A helical minibinder against dihydroneopterin aldolase

The starting design was a small helical protein that laid its first two helices against bacterial 7,8-dihydroneopterin aldolase, an enzyme of folate synthesis.

The target sequence: MILRIENIRLRTIVGIYEWEKENKQDVVINVELEFDGNKAAKSDNIEDSVNYKTINKEIIEHIENGKFDLIEKIAGDVLDIILKHDKVQKAAVKVDKPGALRFTDSVSVQLGREK

The starting binder: QRELSEREEDELEALARYYRFYSRAIRDPNYSEEERERYRENIRDMIEYLRRKGMYEHFMELLREQ

Modelled complex:
Amino acid sequence: MILRIENIRLRTIVGIYEWEKENKQDVVINVELEFDGNKAAKSDNIEDSVNYKTINKEIIEHIENGKFDLIEKIAGDVLDIILKHDKVQKAAVKVDKPGALRFTDSVSVQLGREK
Amino acid sequence: QRELSEREEDELEALARYYRFYSRAIRDPNYSEEERERYRENIRDMIEYLRRKGMYEHFMELLREQ
């Protein structure tokens, strides 16, 4: 079963330029995770599913309070957060940095990992 | 009138890209008023930074060229 948390909009310190280290930039995080959802689909019991509210909270707290040079590091950290949840089998993270390139809407990286 | 280093020119170009994004976003009705006000703040802070670094006039010239 695939669970998605779409368009997590955050502000954080990310970038290598002096102004970027002094001023938070917007990032948009998209998360996809895989888990065995068959039990939750039969039981209608929240305890049999992935706690996506906790995952979302952990991502927000870590990224908003962090300092990063690279969006790749943000993607890696978010993957680490998701994969610490025992029910999660695979995850993918896309991190967008709006306005980072001329004539584009954003620049982004996507990173996937499985246990 | 001072000349900028390569690093300073690199940063100026990055800031021009942020400035254009913020300027577009401020006028975009798909952004909330809170988001647009935050982008106005970003522009003010950027201009203050550029003046403090002695790069403001170079930045304005760069914006006119692009």

All structures and outcomes here came from computer prediction, with nothing measured at the bench.

The binder's Leu15, Tyr18, Tyr22, Met46 and Tyr49 gathered around the target's Trp19. Its first helix also reached the target's Tyr17 and the loop from Gly99 to Arg102, while its second faced the target's Arg11, Glu18, Glu22 and Asp26. Every mutation was in the binder, and each mutant was built on and compared with the best design so far, the incumbent.

We begin with arginine in place of Tyr22, which lay against the target's Trp19 and hydrogen-bonded to its Gln25. The calculation strongly disfavored this mutant and gave no dependable binding pose. In these surroundings, a flexible cation may have been a poor substitute for the ring.

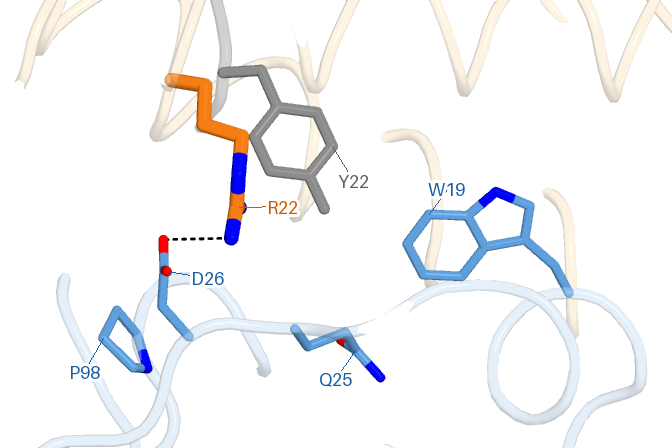
Arginine in place of Tyr22 near the target's Trp19 and Gln25, with the old side chain gray, the new one orange and target residues blue. The close-ups each come from a single predicted structure, whose polar contacts are dashed; the description keeps to bonds found in a majority of the models.

The second mutant had isoleucine in place of Phe21, which rested on the target's Pro98 and Gly99, and tyrosine in place of Met46, a neighbor of the target's Trp19. It ranked far worse, and its placement was uncertain. A bulky ring at 46 might have crowded the tryptophan, but either mutation could have been responsible.

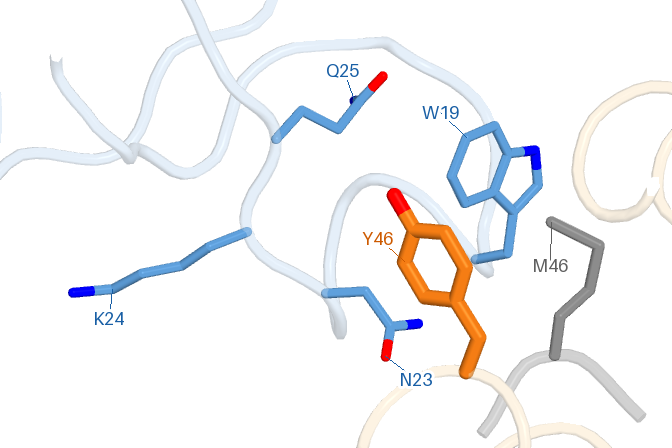
Tyrosine in place of Met46, with the target's Trp19, Asn23 and Gln25.

Next came valine in place of Arg17, which hydrogen-bonded to the backbone of the target's Ala100 and lay along its Leu101 and Arg102. Predicted binding was essentially unchanged. Valine kept the packing but could not make the hydrogen bond. Perhaps removing a positive charge near the target's Arg102 offset that loss.

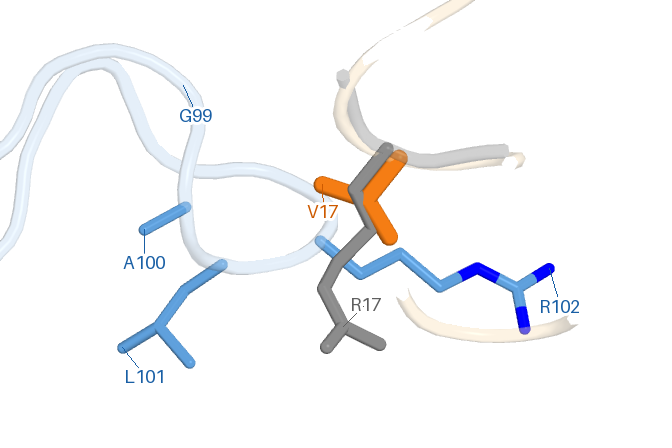
Valine in place of Arg17, beside the target's Ala100, Leu101 and Arg102.

One mutant combined glutamate in place of Tyr39, glutamate in place of Asp45 and phenylalanine in place of Tyr49. On the target, Tyr39 had hydrogen-bonded to Asp26, Asp45 had grazed Trp19 and Asn23, and Tyr49 had leaned on Glu18 and Trp19. The set was predicted to impair binding, and no reliable pose emerged. Repulsion between Glu39 and the target's Asp26 was a plausible cause, though it was not tested alone.

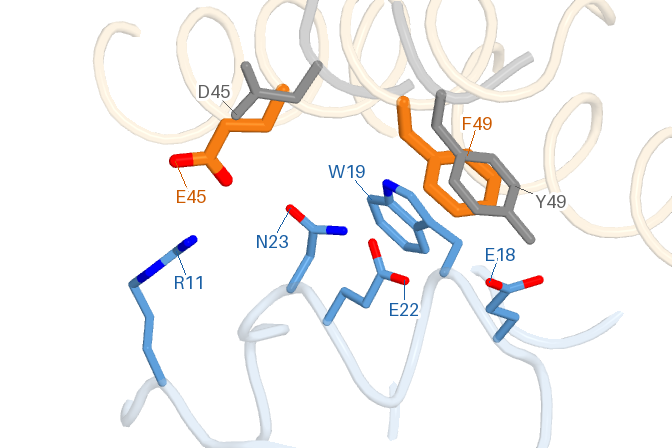
Phenylalanine in place of Tyr49 and glutamate in place of Asp45, near the target's Glu18, Trp19 and Asn23.

Then came isoleucine in place of Leu15, which sat against the target's Trp19. The modelled interface deteriorated, leaving no trustworthy pose. These side chains are isomers, so shape probably mattered: isoleucine branches closer to the backbone and suits a helix less well.

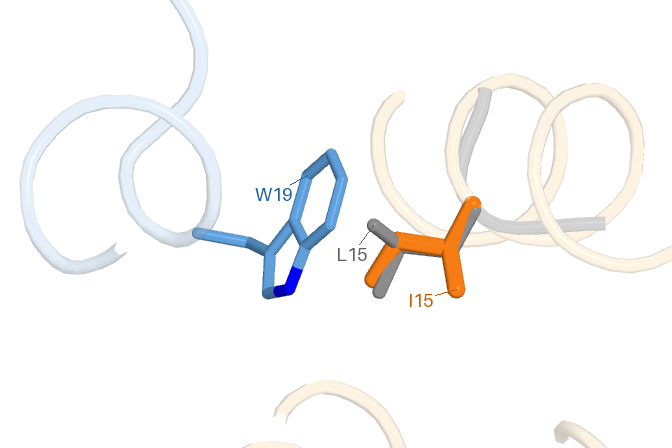
Isoleucine in place of Leu15, next to the target's Trp19.

Histidine in place of Phe21 changed the ring that covered the target's Pro98 and Gly99. The mutant ranked about level with the incumbent. Histidine only brushed those residues and the target's Asp26, suggesting that close packing here was not essential.

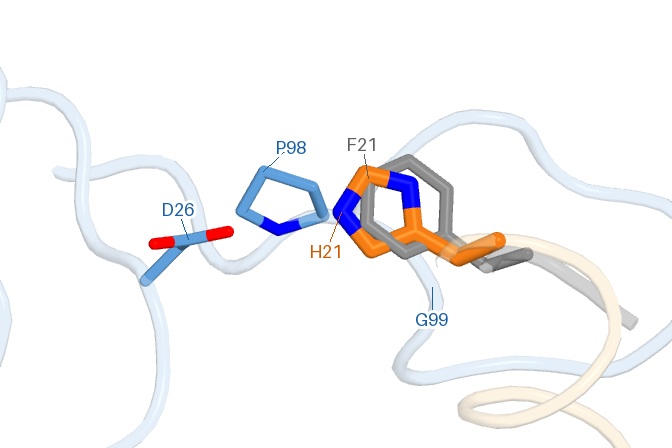
Histidine in place of Phe21, with the target's Asp26, Pro98 and Gly99.

Another mutant put serine in place of Tyr18 and tryptophan in place of Met46. Both old residues touched the target's Trp19, and Tyr18 also contacted its Gln25 and Gly99 and hydrogen-bonded to its Glu20 and Lys97. The calculation disfavored the pair and could not place the binder with confidence. Serine was presumably too short to do the tyrosine's work, though the added bulk at 46 may also have hurt.

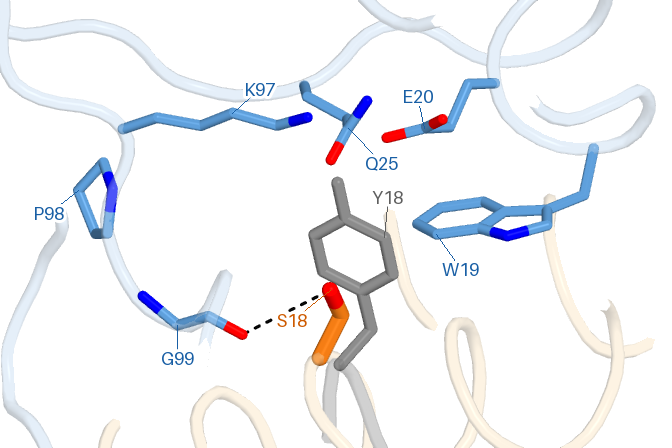
Serine in place of Tyr18, among the target's Trp19, Glu20, Gln25 and Lys97.

Glutamate in place of Asp10, which lay on the target's Tyr17, was paired with phenylalanine in place of Tyr49, by the target's Glu18 and Trp19. The calculation was indifferent. Glu10 made only glancing contact, while Phe49 kept both neighbors and reached the target's Glu22. The hydroxyl of Tyr49 therefore seemed dispensable.

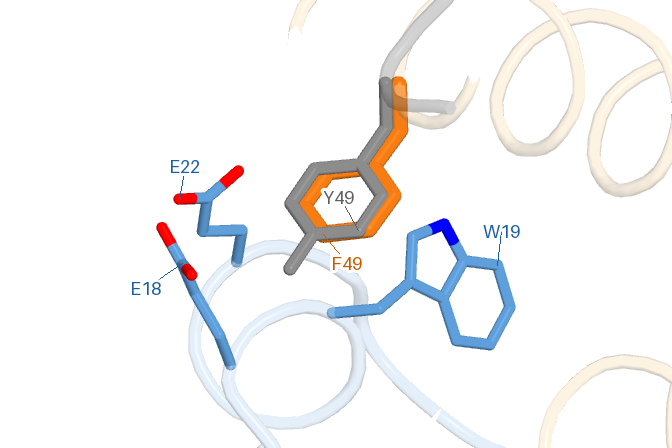
Phenylalanine in place of Tyr49, beside the target's Glu18, Trp19 and Glu22.

Then came asparagine in place of Arg17, the residue running along the target's loop from Ala100 to Arg102. This was predicted to improve binding, and the mutant became the incumbent. Asn17 kept both the packing and the hydrogen bond to the backbone of the target's Ala100. Elsewhere, the binder's Tyr18 reached that alanine and its Asn42 hydrogen-bonded to the target's Arg11. A short, neutral amide probably offered what neither arginine nor valine could, the hydrogen bond without the charge.

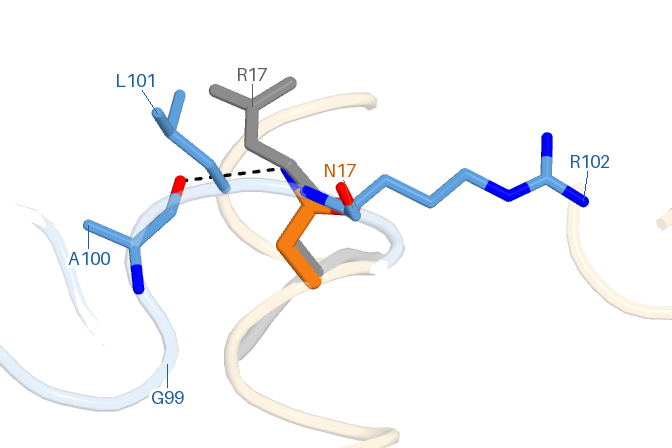
Asparagine in place of Arg17, with the target's Ala100, Leu101 and Arg102.

Isoleucine in place of Arg38 removed a positive charge that pressed against the target's Arg11. The ranking hardly moved. Isoleucine still touched that arginine, but the hydrogen bond to it from the binder's Asn42 disappeared, and such losses may have cancelled any relief from repulsion.

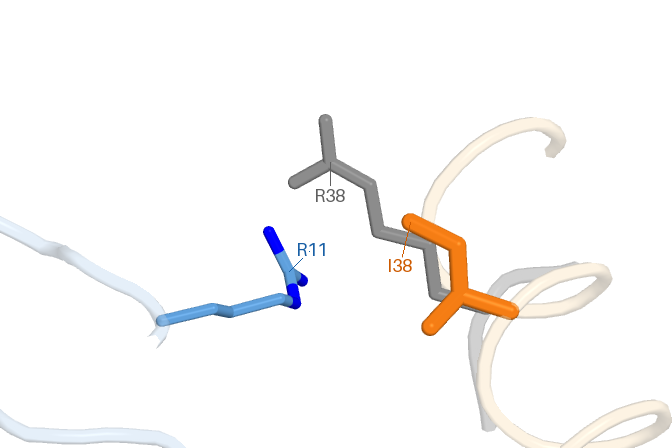
Isoleucine in place of Arg38, facing the target's Arg11.

Methionine in place of Leu15 and phenylalanine in place of Met46 together altered the side chains flanking the target's Trp19. Predicted binding diminished sharply, with no credible pose. The fit around the tryptophan may have been too tight for these shapes, although their effects could not be separated.

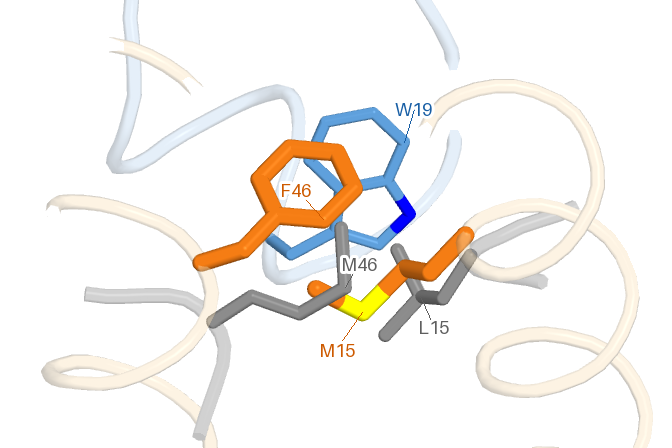
Methionine in place of Leu15 and phenylalanine in place of Met46, around the target's Trp19.

Near the amino terminus, a mutant carried proline in place of Glu3, alanine in place of Glu6 and alanine in place of Asp10. Of these, only Asp10 had consistently touched the target, at Tyr17. The modelled interface was neither better nor worse. Ala10 kept that contact and the other two stayed clear, so these acidic groups apparently contributed little.

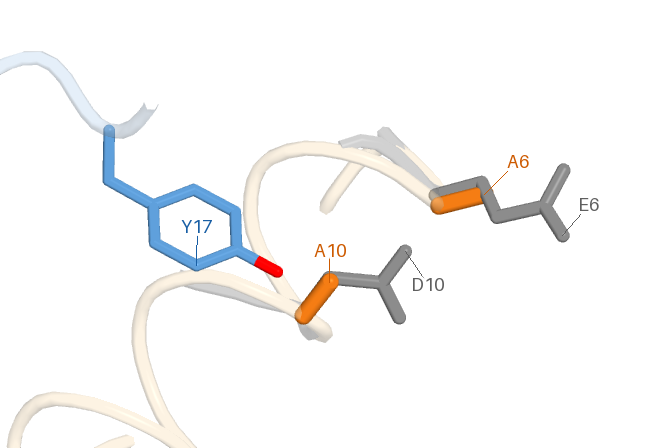
Alanine in place of Asp10 and of Glu6, with the target's Tyr17.

In the third helix, glutamine in place of Met60 changed a residue with no lasting target contact. Predicted binding stayed much the same. Glutamine likewise remained outside the interface, which likely explained the tie.

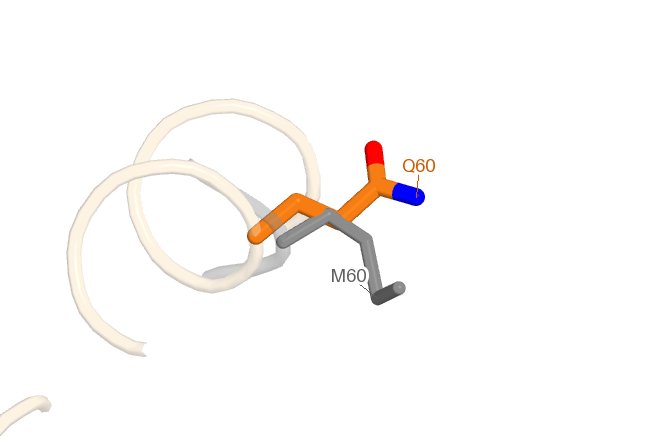
Glutamine in place of Met60, with no target residue near enough to show.

The following mutant had threonine in place of Ala14, isoleucine in place of Arg38 and asparagine in place of Asp45. On the target, Ala14 touched Tyr17, Arg38 lay against Arg11, and Asp45 skimmed Trp19 and Asn23. The calculation favored this combination, and all three mutations passed into the new incumbent. Thr14 and Ile38 kept their predecessors' partners, while Asn45 hydrogen-bonded to the target's Asn23. Since Ile38 alone had been neutral, the gain probably involved the larger side chain at 14, the amide at 45, or both.

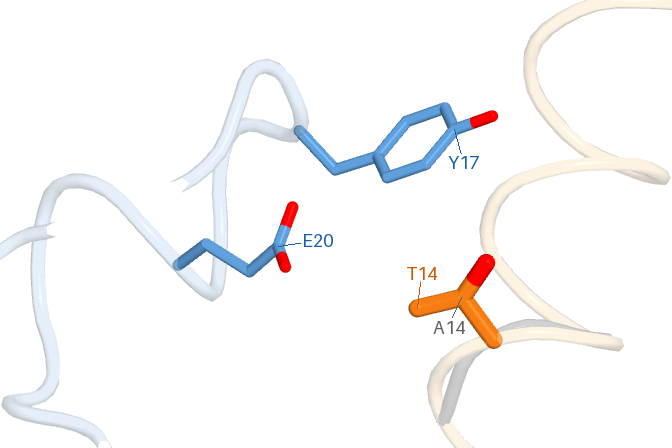
Threonine in place of Ala14, near the target's Tyr17 and Glu20.

Then came tryptophan in place of Asn17, phenylalanine in place of Tyr49 and tyrosine in place of Gln66. On the target, Asn17 hydrogen-bonded to the Ala100 backbone, Tyr49 rested on Glu18 and Trp19, and Gln66 touched Arg102. The mutant ranked far worse. Trp17 reached the target's Phe103 but lost the hydrogen bond, and Tyr66 made no stable contact. Phe49 had been tolerated before, so suspicion fell on the other two. Valine had lost the same bond without penalty, which pointed to bulk if Trp17 was the cause.

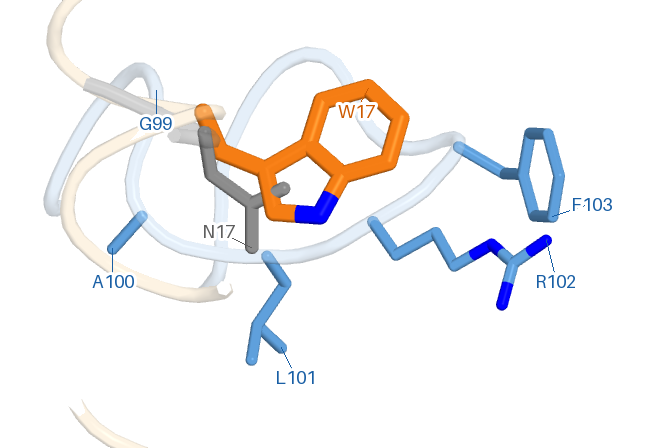
Tryptophan in place of Asn17, along the target's loop from Gly99 to Phe103.

Glycine in place of Asp10, on the target's Tyr17, came together with aspartate in place of Asn42, which then lightly touched the target's Arg11, Trp19 and Lys24. The pair was predicted to boost binding, and both were carried forward. Asp42 formed a salt bridge with the target's Arg11. Gly10 scarcely met the target's Tyr17, but the binder's Arg7 now lay against that ring. Charge pairing was an attractive explanation, though glycine may also have helped by making room.

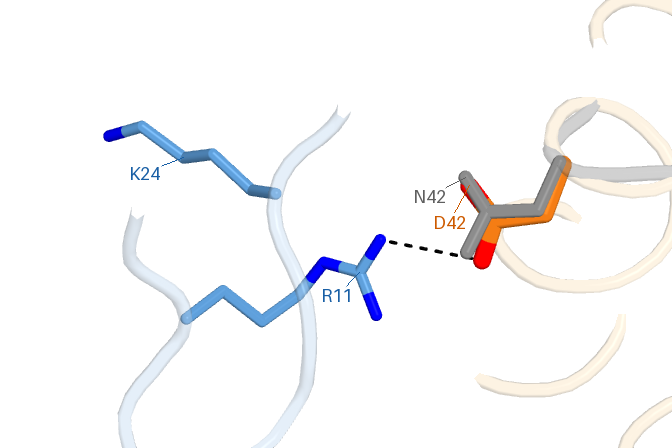
Aspartate in place of Asn42, with the target's Arg11 and Lys24.

Another mutant restored starting residues: alanine in place of Thr14, arginine in place of Asn17 and aspartate in place of Asn45. On the target, Thr14 touched Tyr17, Asn17 held the Ala100 backbone, and Asn45 by now only grazed Trp19 and Asn23. The modelled interface deteriorated badly. Positions 14 and 45 kept similar contacts, but Arg17 lost its hold on the loop and merely brushed the target's Gly99. That fitted the earlier preference for asparagine, without clearing the other reversions.

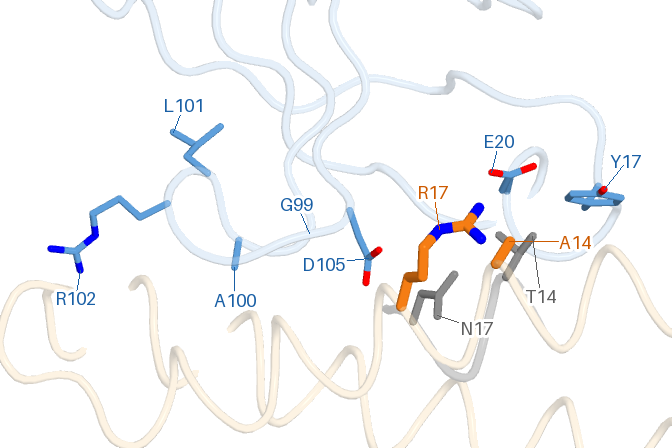
Arginine in place of Asn17 and alanine in place of Thr14, near the target's Tyr17, Ala100 and Arg102.

Serine in place of Glu61 altered a third-helix residue that stood clear of the target. The calculation showed no real preference. Serine made no regular contact either, so the interface probably had little stake in this position.

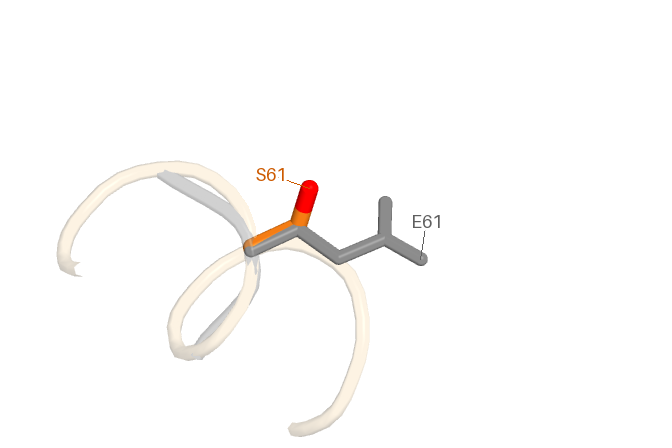
Serine in place of Glu61, with no target residue close enough to draw.

Then came arginine in place of Tyr22, lysine in place of Glu35 and isoleucine in place of Met46. On the target, Tyr22 now hydrogen-bonded to Gln25 without packing on Trp19, Glu35 grazed Arg9, and Met46 lay against Trp19. The mutant ranked better and became the incumbent. Lys35 formed a salt bridge with the target's Asp26, Ile46 stayed on its Trp19, and the binder's Tyr18 took over the hydrogen bond to its Gln25. Arg22 sat near the like charge of the target's Arg11, so its own contacts did not explain the gain. Strongly disfavored alone in the starting design, it may have been accommodated by the changed surroundings or outweighed by its companions.

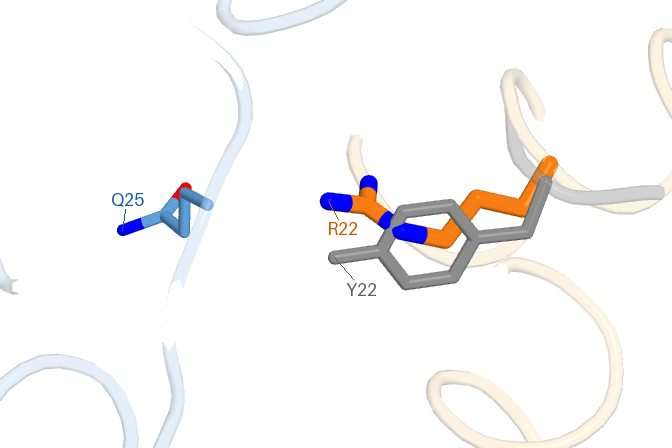
Arginine in place of Tyr22, near the target's Gln25.

That mutant was the best overall, ranking far above the start with a confidently predicted interface. It carried Gly10, Thr14, Asn17, Arg22, Lys35, Ile38, Asp42, Asn45 and Ile46.

The final binder: QRELSEREEGELETLANYYRFRSRAIRDPNYSEEKREIYREDIRNIIEYLRRKGMYEHFMELLREQ

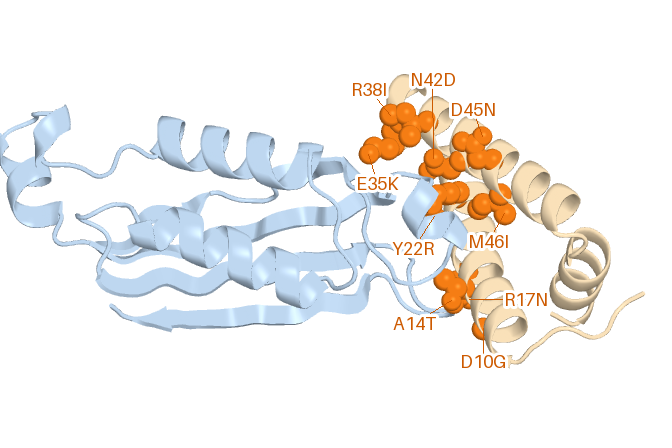
The whole final complex, with the target pale blue, the binder pale orange and the side chains that differ from the start as orange spheres.

So what did this target want? The predictions favored a close fit around its Trp19, from the binder's leucine at 15, tyrosine at 18, an aliphatic residue at 46 and an aromatic ring at 49. Tyr18 also supplied hydrogen bonds to the target's Glu20, Gln25 and Lys97. At binder position 17, they favored a small neutral amide able to bond to the target's Ala100 backbone.

Around that core, the favored designs matched the target's polar groups: Asp42 for its Arg11, Lys35 and Tyr39 for its Asp26, and Asn45 for its Asn23. Thr14 lay on its Tyr17, while the binder's untested Glu11, Arg52 and Lys53 held the region from its Glu18 to Glu22.

The predictions argued against isoleucine at 15, and against arginine at 22 as a lone change to the starting design. Aromatic rings at 46, tryptophan at 17, serine at 18 and glutamate at 39 appeared only in disfavored combinations, so they are best avoided, though none was tested alone.